The binder covers a long, mostly helical surface of the target, a phasin domain-containing protein from Amylibacter. That surface is largely hydrophobic, broken by a polar stretch and a short loop. The starting binder is a 79-residue minibinder that lays its second helix along it. Every structure here, and every gain, loss or tie, is a computed estimate and not a measurement.

Target sequence: MTDTKKTAKTAADKTAETVQDVNNTFTDAKSAVSEAASAYVSGVTAITKSVFGIGKEIAQETVDHGKMSMKANCMRSLVEMQAGYVQHRVESSTVHFKTVADVTTESVKNVYAPIAELVNNRKAA

Starting binder: VIKIFKKILKKILKILEKIKKKLLKDIDKGDDDKSEKKFKIAIIIENFTIGIQEILNLLDALEDPIDKLDKIMEKIIKN

Backbone model:
Amino acid sequence: MTDTKKTAKTAADKTAETVQDVNNTFTDAKSAVSEAASAYVSGVTAITKSVFGIGKEIAQETVDHGKMSMKANCMRSLVEMQAGYVQHRVESSTVHFKTVADVTTESVKNVYAPIAELVNNRKAA
Amino acid sequence: VIKIFKKILKKILKILEKIKKKLLKDIDKGDDDKSEKKFKIAIIIENFTIGIQEILNLLDALEDPIDKLDKIMEKIIKN
């Protein structure tokens, strides 16, 4: 009598443990997908903001330099201002590419991290 | 959206290049007053061209990483 109840209770406990393990695995996968989707949206938003910020900066600097170029008194001054602006554009371009590359790299890492963690957890199991 | 934006910017570059070529031809003809103003305008157009090309280069650099992100999301949804 007691042994029969103990055996039935143990089988019920093993069944409940298996169901909980399946639910935990499914919940972890669903959570990882949700985190990756959120990181995707955040990453695209960050990249877009970075590009628009750079575009606004370039437009402002181009207009400002154009105003100064129209005020130039002589051709030598104009050529010197243009040479300086081209150098500034090249230097700024390097900074802009680094900024966009850094934001993009971080965004990719943030999307990938939840999936990599899920995969590592499944391998350990 | 990136491809549409690139198309618009490339169209603007073509228009700017045509205007620049016309201004440089008129400068070669040697009008004194008009030549100085046209040269200043050609410089301004060149600077807009440089700025637009920088933006196009950034958009080109973004195509591969964004495709990578899209493929990662497709793989996640498929599984």
């Amino acid at each position: 009598m007691t042994d029969t109840k103990k055996t039935a209770k143990t089988a019920a406990d093993k069944t409940a443990e298996t169901v909980q393990d399946v639910n935990n695995t499914f919940t972890d996968a669903k959570s990882a997908v949700s985190e990756a989707a959120s990181a995707y949206v955040s990453g695209v938003t960050a990249i877009t903001k970075s590009v628009f910020g750079i575009g606004k900066e370039i437009a402002q600097e181009t207009v400002d330099h154009g105003k100064m170029s129209m005020k130039a008194n002589c051709m030598r001054s104009l050529v010197e201002m243009q040479a300086g602006y081209v150098q500034h554009r090249v230097e700024s371009s390097t900074v802009h590419f680094k900024t966009v590359a850094d934001v993009t790299t971080e965004s990719v890492k943030n999307v990938y991290a939840p999936i990599a963690e899920l995969v590592n957890n499944r391998k350990a199991a | 959206v990136i491809k549409i934006f690139k198309k618009i910017l490339k169209k603007i570059l073509k228009i700017l290049e045509k205007i620049k070529k016309k201004l440089l031809k008129d400068i070669d003809k040697g009008d004194d007053d008009k030549s100085e103003k046209k040269f200043k305008i050609a410089i301004i157009i060149e600077n807009f061209t440089i700025g637009i090309q920088e933006i196009l280069n950034l958009l080109d650099a973004l195509e591969d990483p964004i495709d990578k992100l899209d493929k990662i999301m497709e793989k996640i949804i498929k599984n």

Each mutant is built on the running best and compared with it. Swaps are always in the binder.

## Mutant 1

Lys40Pro ranks lower. In the second helix, the lysine hydrogen-bonds to the backbone of target Met70 and Ala72 and lies against Met70 and Leu78. Proline keeps only Leu78. It cannot donate those bonds and tends to strain a helix, and either could explain the drop.

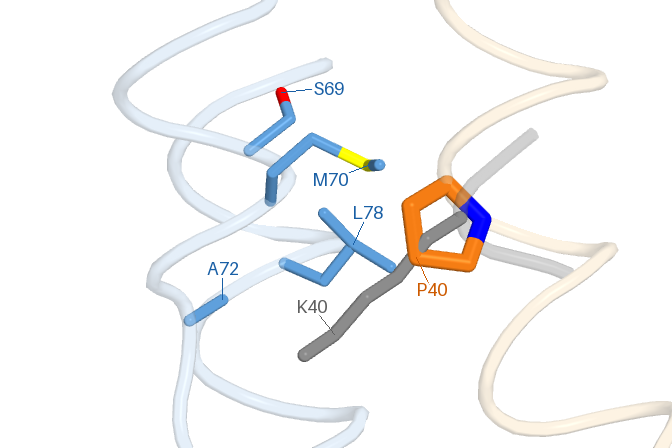
Lys40Pro beside target Met70, Ala72 and Leu78, with the old side chain gray, the new one orange and target residues blue. Throughout, dashed lines are the polar contacts of just the one model drawn; a bond that most other predictions lack is treated as absent in the text.

## Mutant 2

With Asn47Glu, Glu54Gln and Leu59Phe, the modelled interface deteriorates. Midway along the second helix, position 47 trades a hydrogen bond to target Gln82 for one to His65. Gln54 still hydrogen-bonds to target Arg89 but loses the salt bridge and the bond to His96. Phe59 gains target Val51 and Phe52, perhaps too little to offset the lost charge pair.

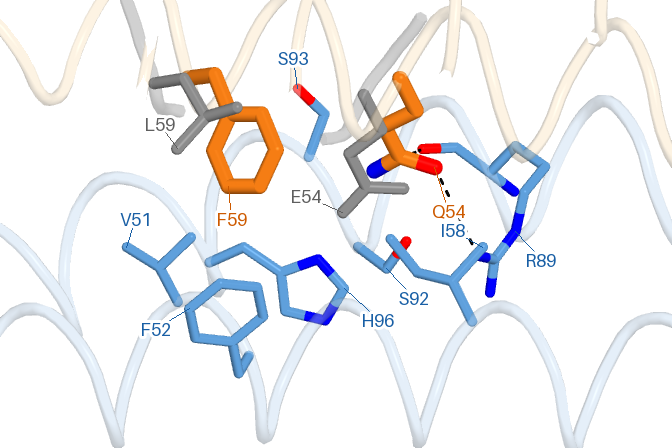
Glu54Gln and Leu59Phe with target Val51, Phe52, Arg89 and His96.

## Mutant 3

Asn47Ser with Asn57Thr ranks worse. Ser47 keeps target Gln82 and Tyr85 and adds a hydrogen bond to His65, while Thr57 lets go of target Phe97. Threonine's weaker taste for helices may matter, but the swaps are not tested separately.

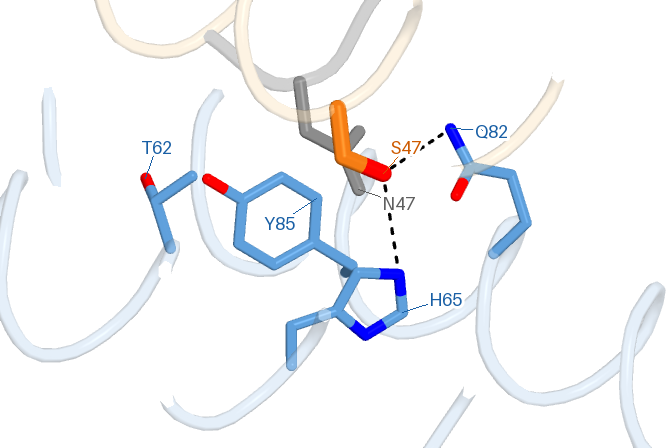
Asn47Ser near target His65, Gln82 and Tyr85.

## Mutant 4

Ile41Leu leaves the ranking about the same. Neither side chain makes steady contact with the target from this spot in the second helix, so the conservative swap has little to alter.

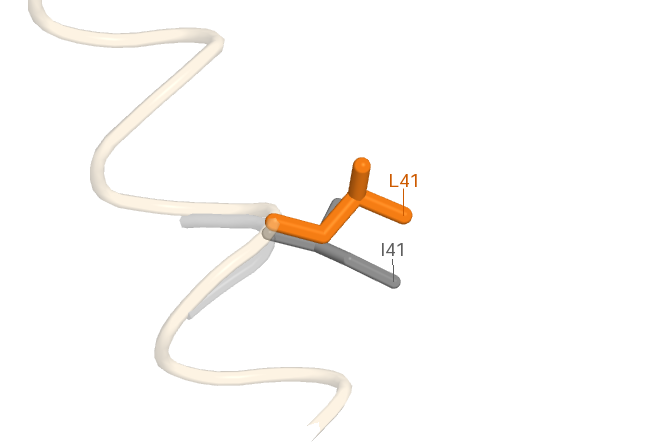
Ile41Leu, with no target residue close enough to draw.

## Mutant 5

Ile2Phe, Gly51Ala and Pro65Gly together rank far higher and become the running best. In the N-terminal loop, Phe2 reaches target Phe52, where isoleucine had no steady contact. Ala51 sets a methyl group against target Thr62 in place of glycine's faint touch on Ile58. Gly65 gives up most of the contact with target Thr104 but removes a proline from the second helix. Aromatic packing and a more regular helix are plausible causes, though no swap can be credited alone.

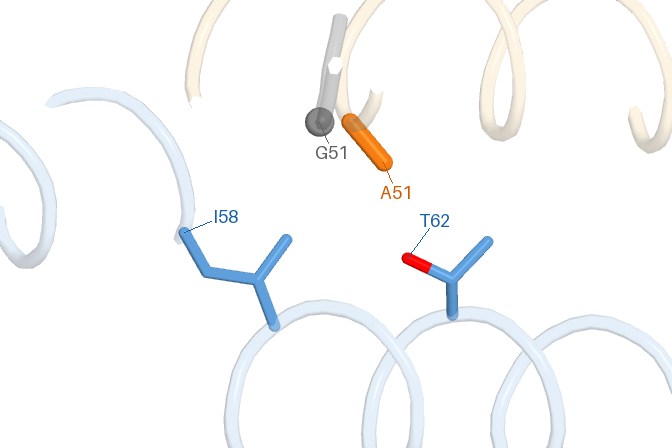
Gly51Ala beside target Ile58 and Thr62.

## Mutant 6

The modelled interface improves with Phe5Glu, which is carried forward. This first-helix phenylalanine only grazes target Phe52, and glutamate makes no steady contact. The contacts do not explain the gain; a charged side chain may simply suit a partly exposed position.

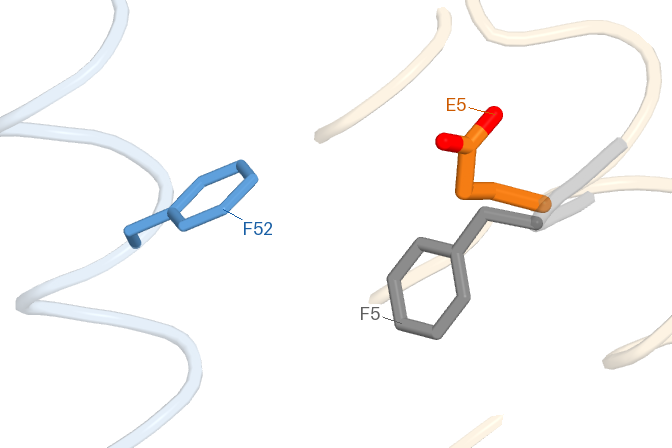
Phe5Glu near target Phe52.

## Mutant 7

Phe39Leu, Leu58Ile and Leu69Tyr rank far lower. Along the second helix, Leu39 keeps target Met75 but loses Leu78, and Ile58 keeps His96 but loses Ile54 and Phe97. Tyr69 retains most of leucine's partners and adds a hydrogen bond to the backbone of target Tyr40. Thinner hydrophobic packing at the first two sites, or crowding by the new ring, could be responsible.

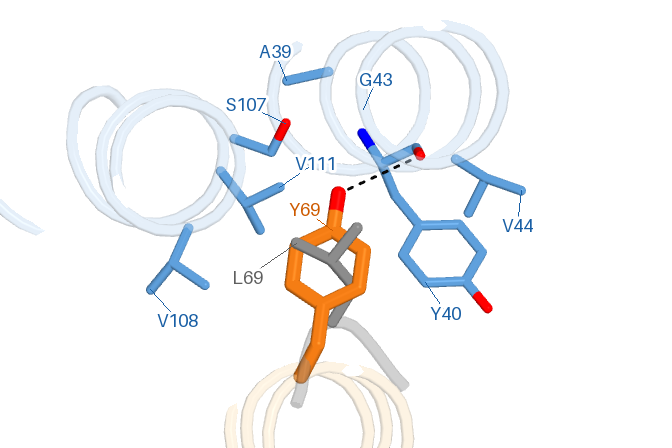
Leu69Tyr among target Tyr40, Val44, Ser107, Val108 and Val111.

## Mutant 8

The combination of Ile43Met and Leu62Phe ranks worse. Both second-helix positions keep their target partners: Leu78 and Gln82 for Met43, and Ile47, Thr48 and Val51 for Phe62. Binder Asn57 and Leu58 slip off target Phe97, but the contacts give no clear cause.

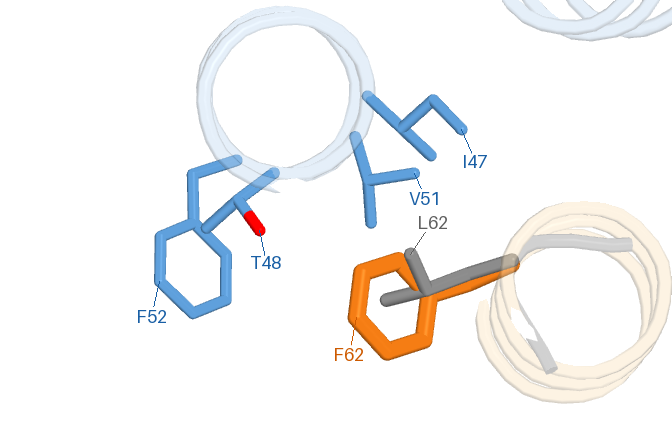
Leu62Phe against target Ile47, Thr48 and Val51.

## Mutant 9

Ile44Phe makes no real difference to the ranking. Isoleucine rests on target Gly66 and Met70, whereas the ring finds no steady partner. This bit of second-helix packing appears dispensable.

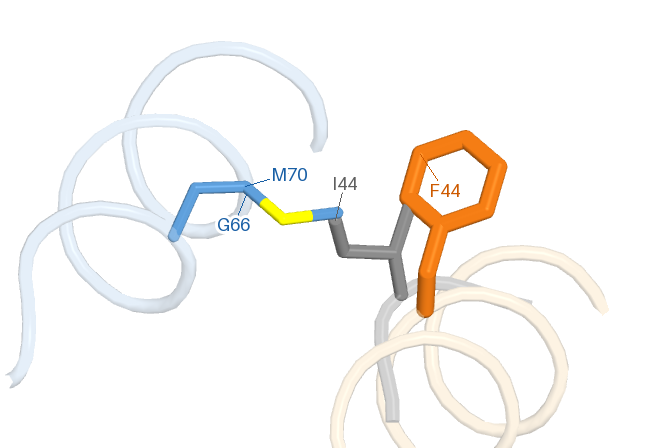
Ile44Phe near target Gly66 and Met70.

## Mutant 10

Lys40Met with Glu46Ser ranks level with the running best. Methionine loses lysine's hydrogen bonds to the target backbone but still covers Met70 and Leu78 and adds Ser69. Ser46 drops only a faint contact with target Gln82. A long side chain at 40 may thus matter more than its charge.

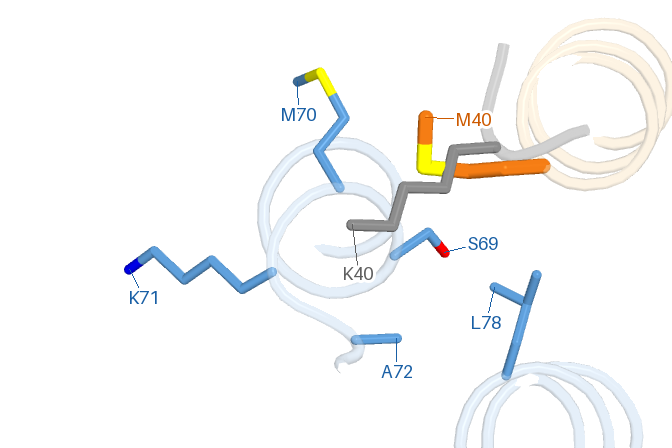
Lys40Met with target Ser69, Met70, Ala72 and Leu78.

## Mutant 11

After Asp70Met, the ranking holds steady. Late in the second helix, the aspartate lies against target Tyr40 and hydrogen-bonds to it, while methionine merely brushes it. The bond seems to add little, perhaps because water competes for it.

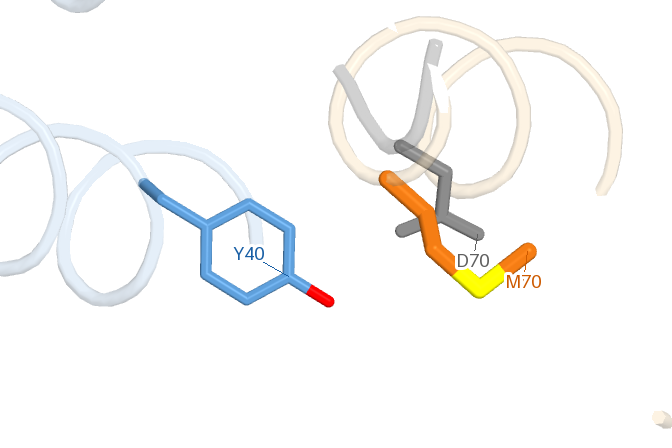
Asp70Met beside target Tyr40.

## Mutant 12

The modelled interface deteriorates sharply with Lys37Thr, Leu69Gly and Ile76Pro, and the binder shifts on the target. Thr37 loses target Met70, and Pro76 loses Ile115. Gly69 vacates leucine's seat among target Tyr40, Gly43, Val44, Ser107 and Val108. Stripping hydrophobic side chains while adding glycine and proline probably loosens this end of the second helix.

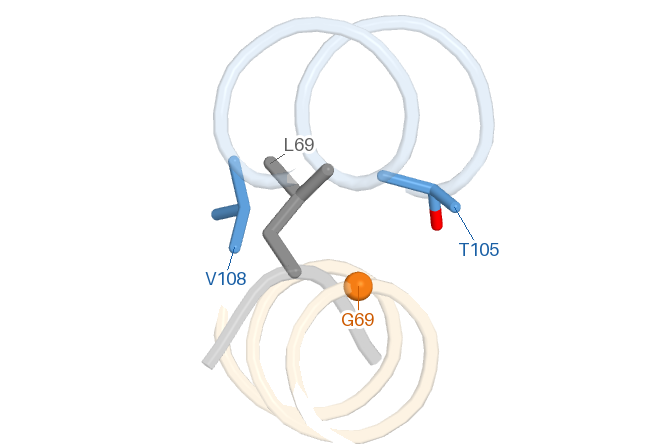
Leu69Gly near target Thr105 and Val108, with the old binder laid onto the new pose.

## Mutant 13

Ala51Tyr and Leu62Ile rank much like the running best. Tyr51 leaves target Thr62 for Ile58 and Ala59, and Ile62 keeps Val51 while releasing Ile47 and Thr48. Either both sites are forgiving or the effects cancel.

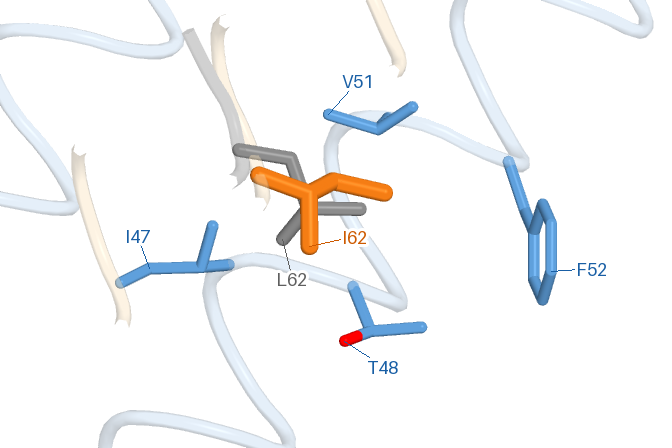
Leu62Ile near target Ile47, Thr48 and Val51.

## Mutant 14

Leu62Tyr is also a tie. Tyrosine retains target Ile47, Thr48 and Val51 and adds a hydrogen bond to Thr48. An aromatic ring evidently fits here in the model, but the extra bond brings no net gain.

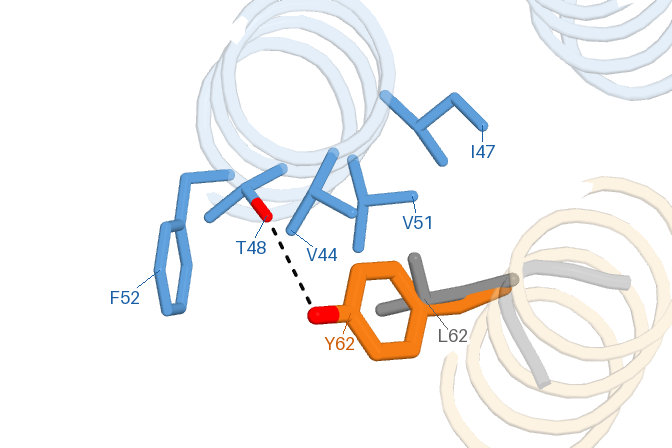
Leu62Tyr with target Ile47, Thr48 and Val51.

## Mutant 15

Glu36Asn, Lys40Asp and Glu46Gln rank lower. Early in the second helix, Asn36 loses a light touch on target Ala72 and Asn73, and Gln46 skims Gln82 as glutamate did. Asp40 gives up the backbone hydrogen bonds and most contact with target Met70 and Leu78. It is the likeliest cause, since a short acid offers neither a donor nor much nonpolar surface.

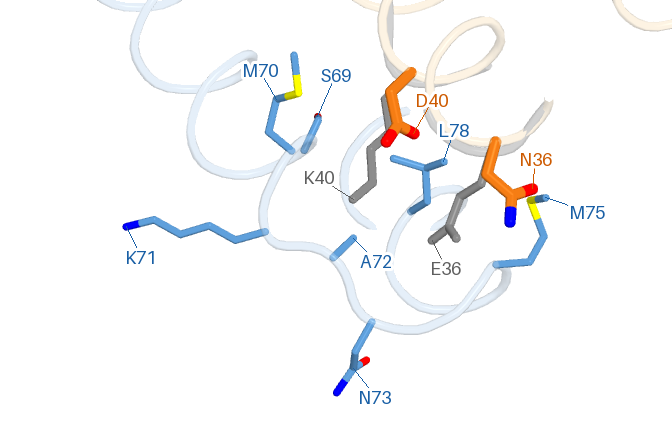
Lys40Asp and Glu36Asn near target Met70, Ala72, Asn73 and Leu78.

## Mutant 16

Glu36Phe with Leu62Ala ranks higher and becomes the running best. Where glutamate only skirted the target's loop, Phe36 lies across Asn73, Cys74, Met75 and Leu78. Ala62 keeps only target Val51, while binder Phe2 picks up Thr48 and binder Glu5 now meets Phe52. The ring may gain by covering nonpolar surface, and alanine may make room for the binder's N-terminus; neither swap is isolated.

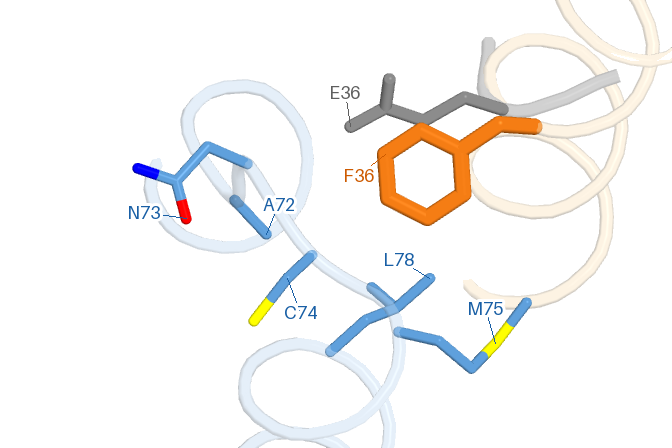
Glu36Phe against target Asn73, Cys74, Met75 and Leu78.

## Mutant 17

With Leu69Val and Asp70Glu, the ranking is essentially unchanged. Valine holds target Tyr40 and Ser107 but loses Gly43, Val44 and Val108. Glu70 stays against Tyr40 without the hydrogen bond. A smaller aliphatic side chain appears sufficient at 69.

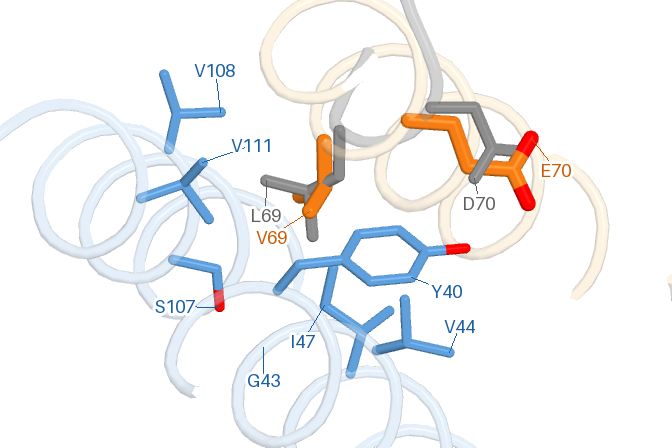
Leu69Val and Asp70Glu with target Tyr40, Val44, Ser107 and Val108.

## Mutant 18

Leu58Phe, Gly65Leu and Ile66Trp rank worse. Phe58 keeps target His96 and exchanges Phe97 for Val51, Ile54 and Val100. Leu65, replacing a glycine with little contact, reaches target Val100, Ala101 and Thr104, and Trp66 keeps Val44 and Ile47. Binder Phe2 meanwhile leaves target Thr48 and Phe52, so the added bulk may disturb the fit nearby.

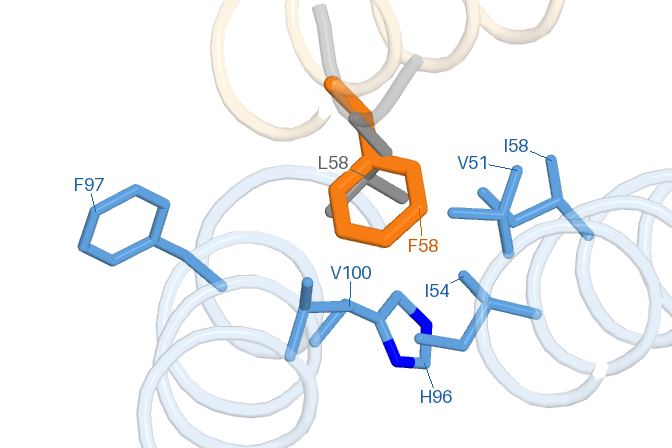
Leu58Phe among target Val51, Ile54, His96, Phe97 and Val100.

## What the predictions favor

The best design overall is mutant 16, which carries Ile2Phe, Phe5Glu, Glu36Phe, Gly51Ala, Leu62Ala and Pro65Gly. It ranks far higher than the start, and its interface is predicted with confidence.

Final binder: VFKIEKKILKKILKILEKIKKKLLKDIDKGDDDKSFKKFKIAIIIENFTIAIQEILNLLDAAEDGIDKLDKIMEKIIKN

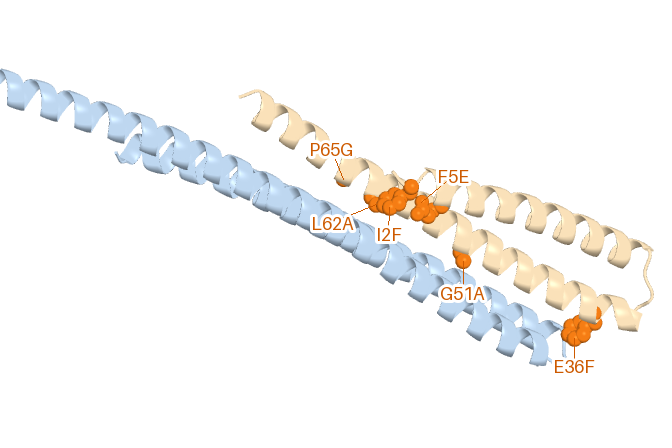
The final complex, with the target pale blue, the binder pale orange and side chains that differ from the start as orange spheres.

The predictions favor a long helix with hydrophobic contacts at both ends. At one end, binder Phe36, Phe39 and Ile43 cover the area around target Met75 and Leu78, alongside a long side chain at 40, lysine or methionine. At the other, leucine or valine at 69 meets target Tyr40, and Ile76 meets target Ile115. Between them, Leu58 rests on target His96 and Phe97, while Phe2 reaches target Phe52 from the N-terminal loop.

The polar middle is served by binder Asn47, bonded to target His65 and Gln82, and Glu54, paired with target Arg89. The best design has small residues at 51, 62 and 65, although 51 and 62 can take larger ones, and glutamate outranks phenylalanine at 5. Positions 41, 44 and 70 tolerate the swaps tried.

Proline at 40 is disfavored on its own. The other warnings come from combined swaps: aspartate at 40, replacing Asn47, neutralizing Glu54, glycine or tyrosine at 69, proline at 76, and enlarging 58, 65 and 66 together.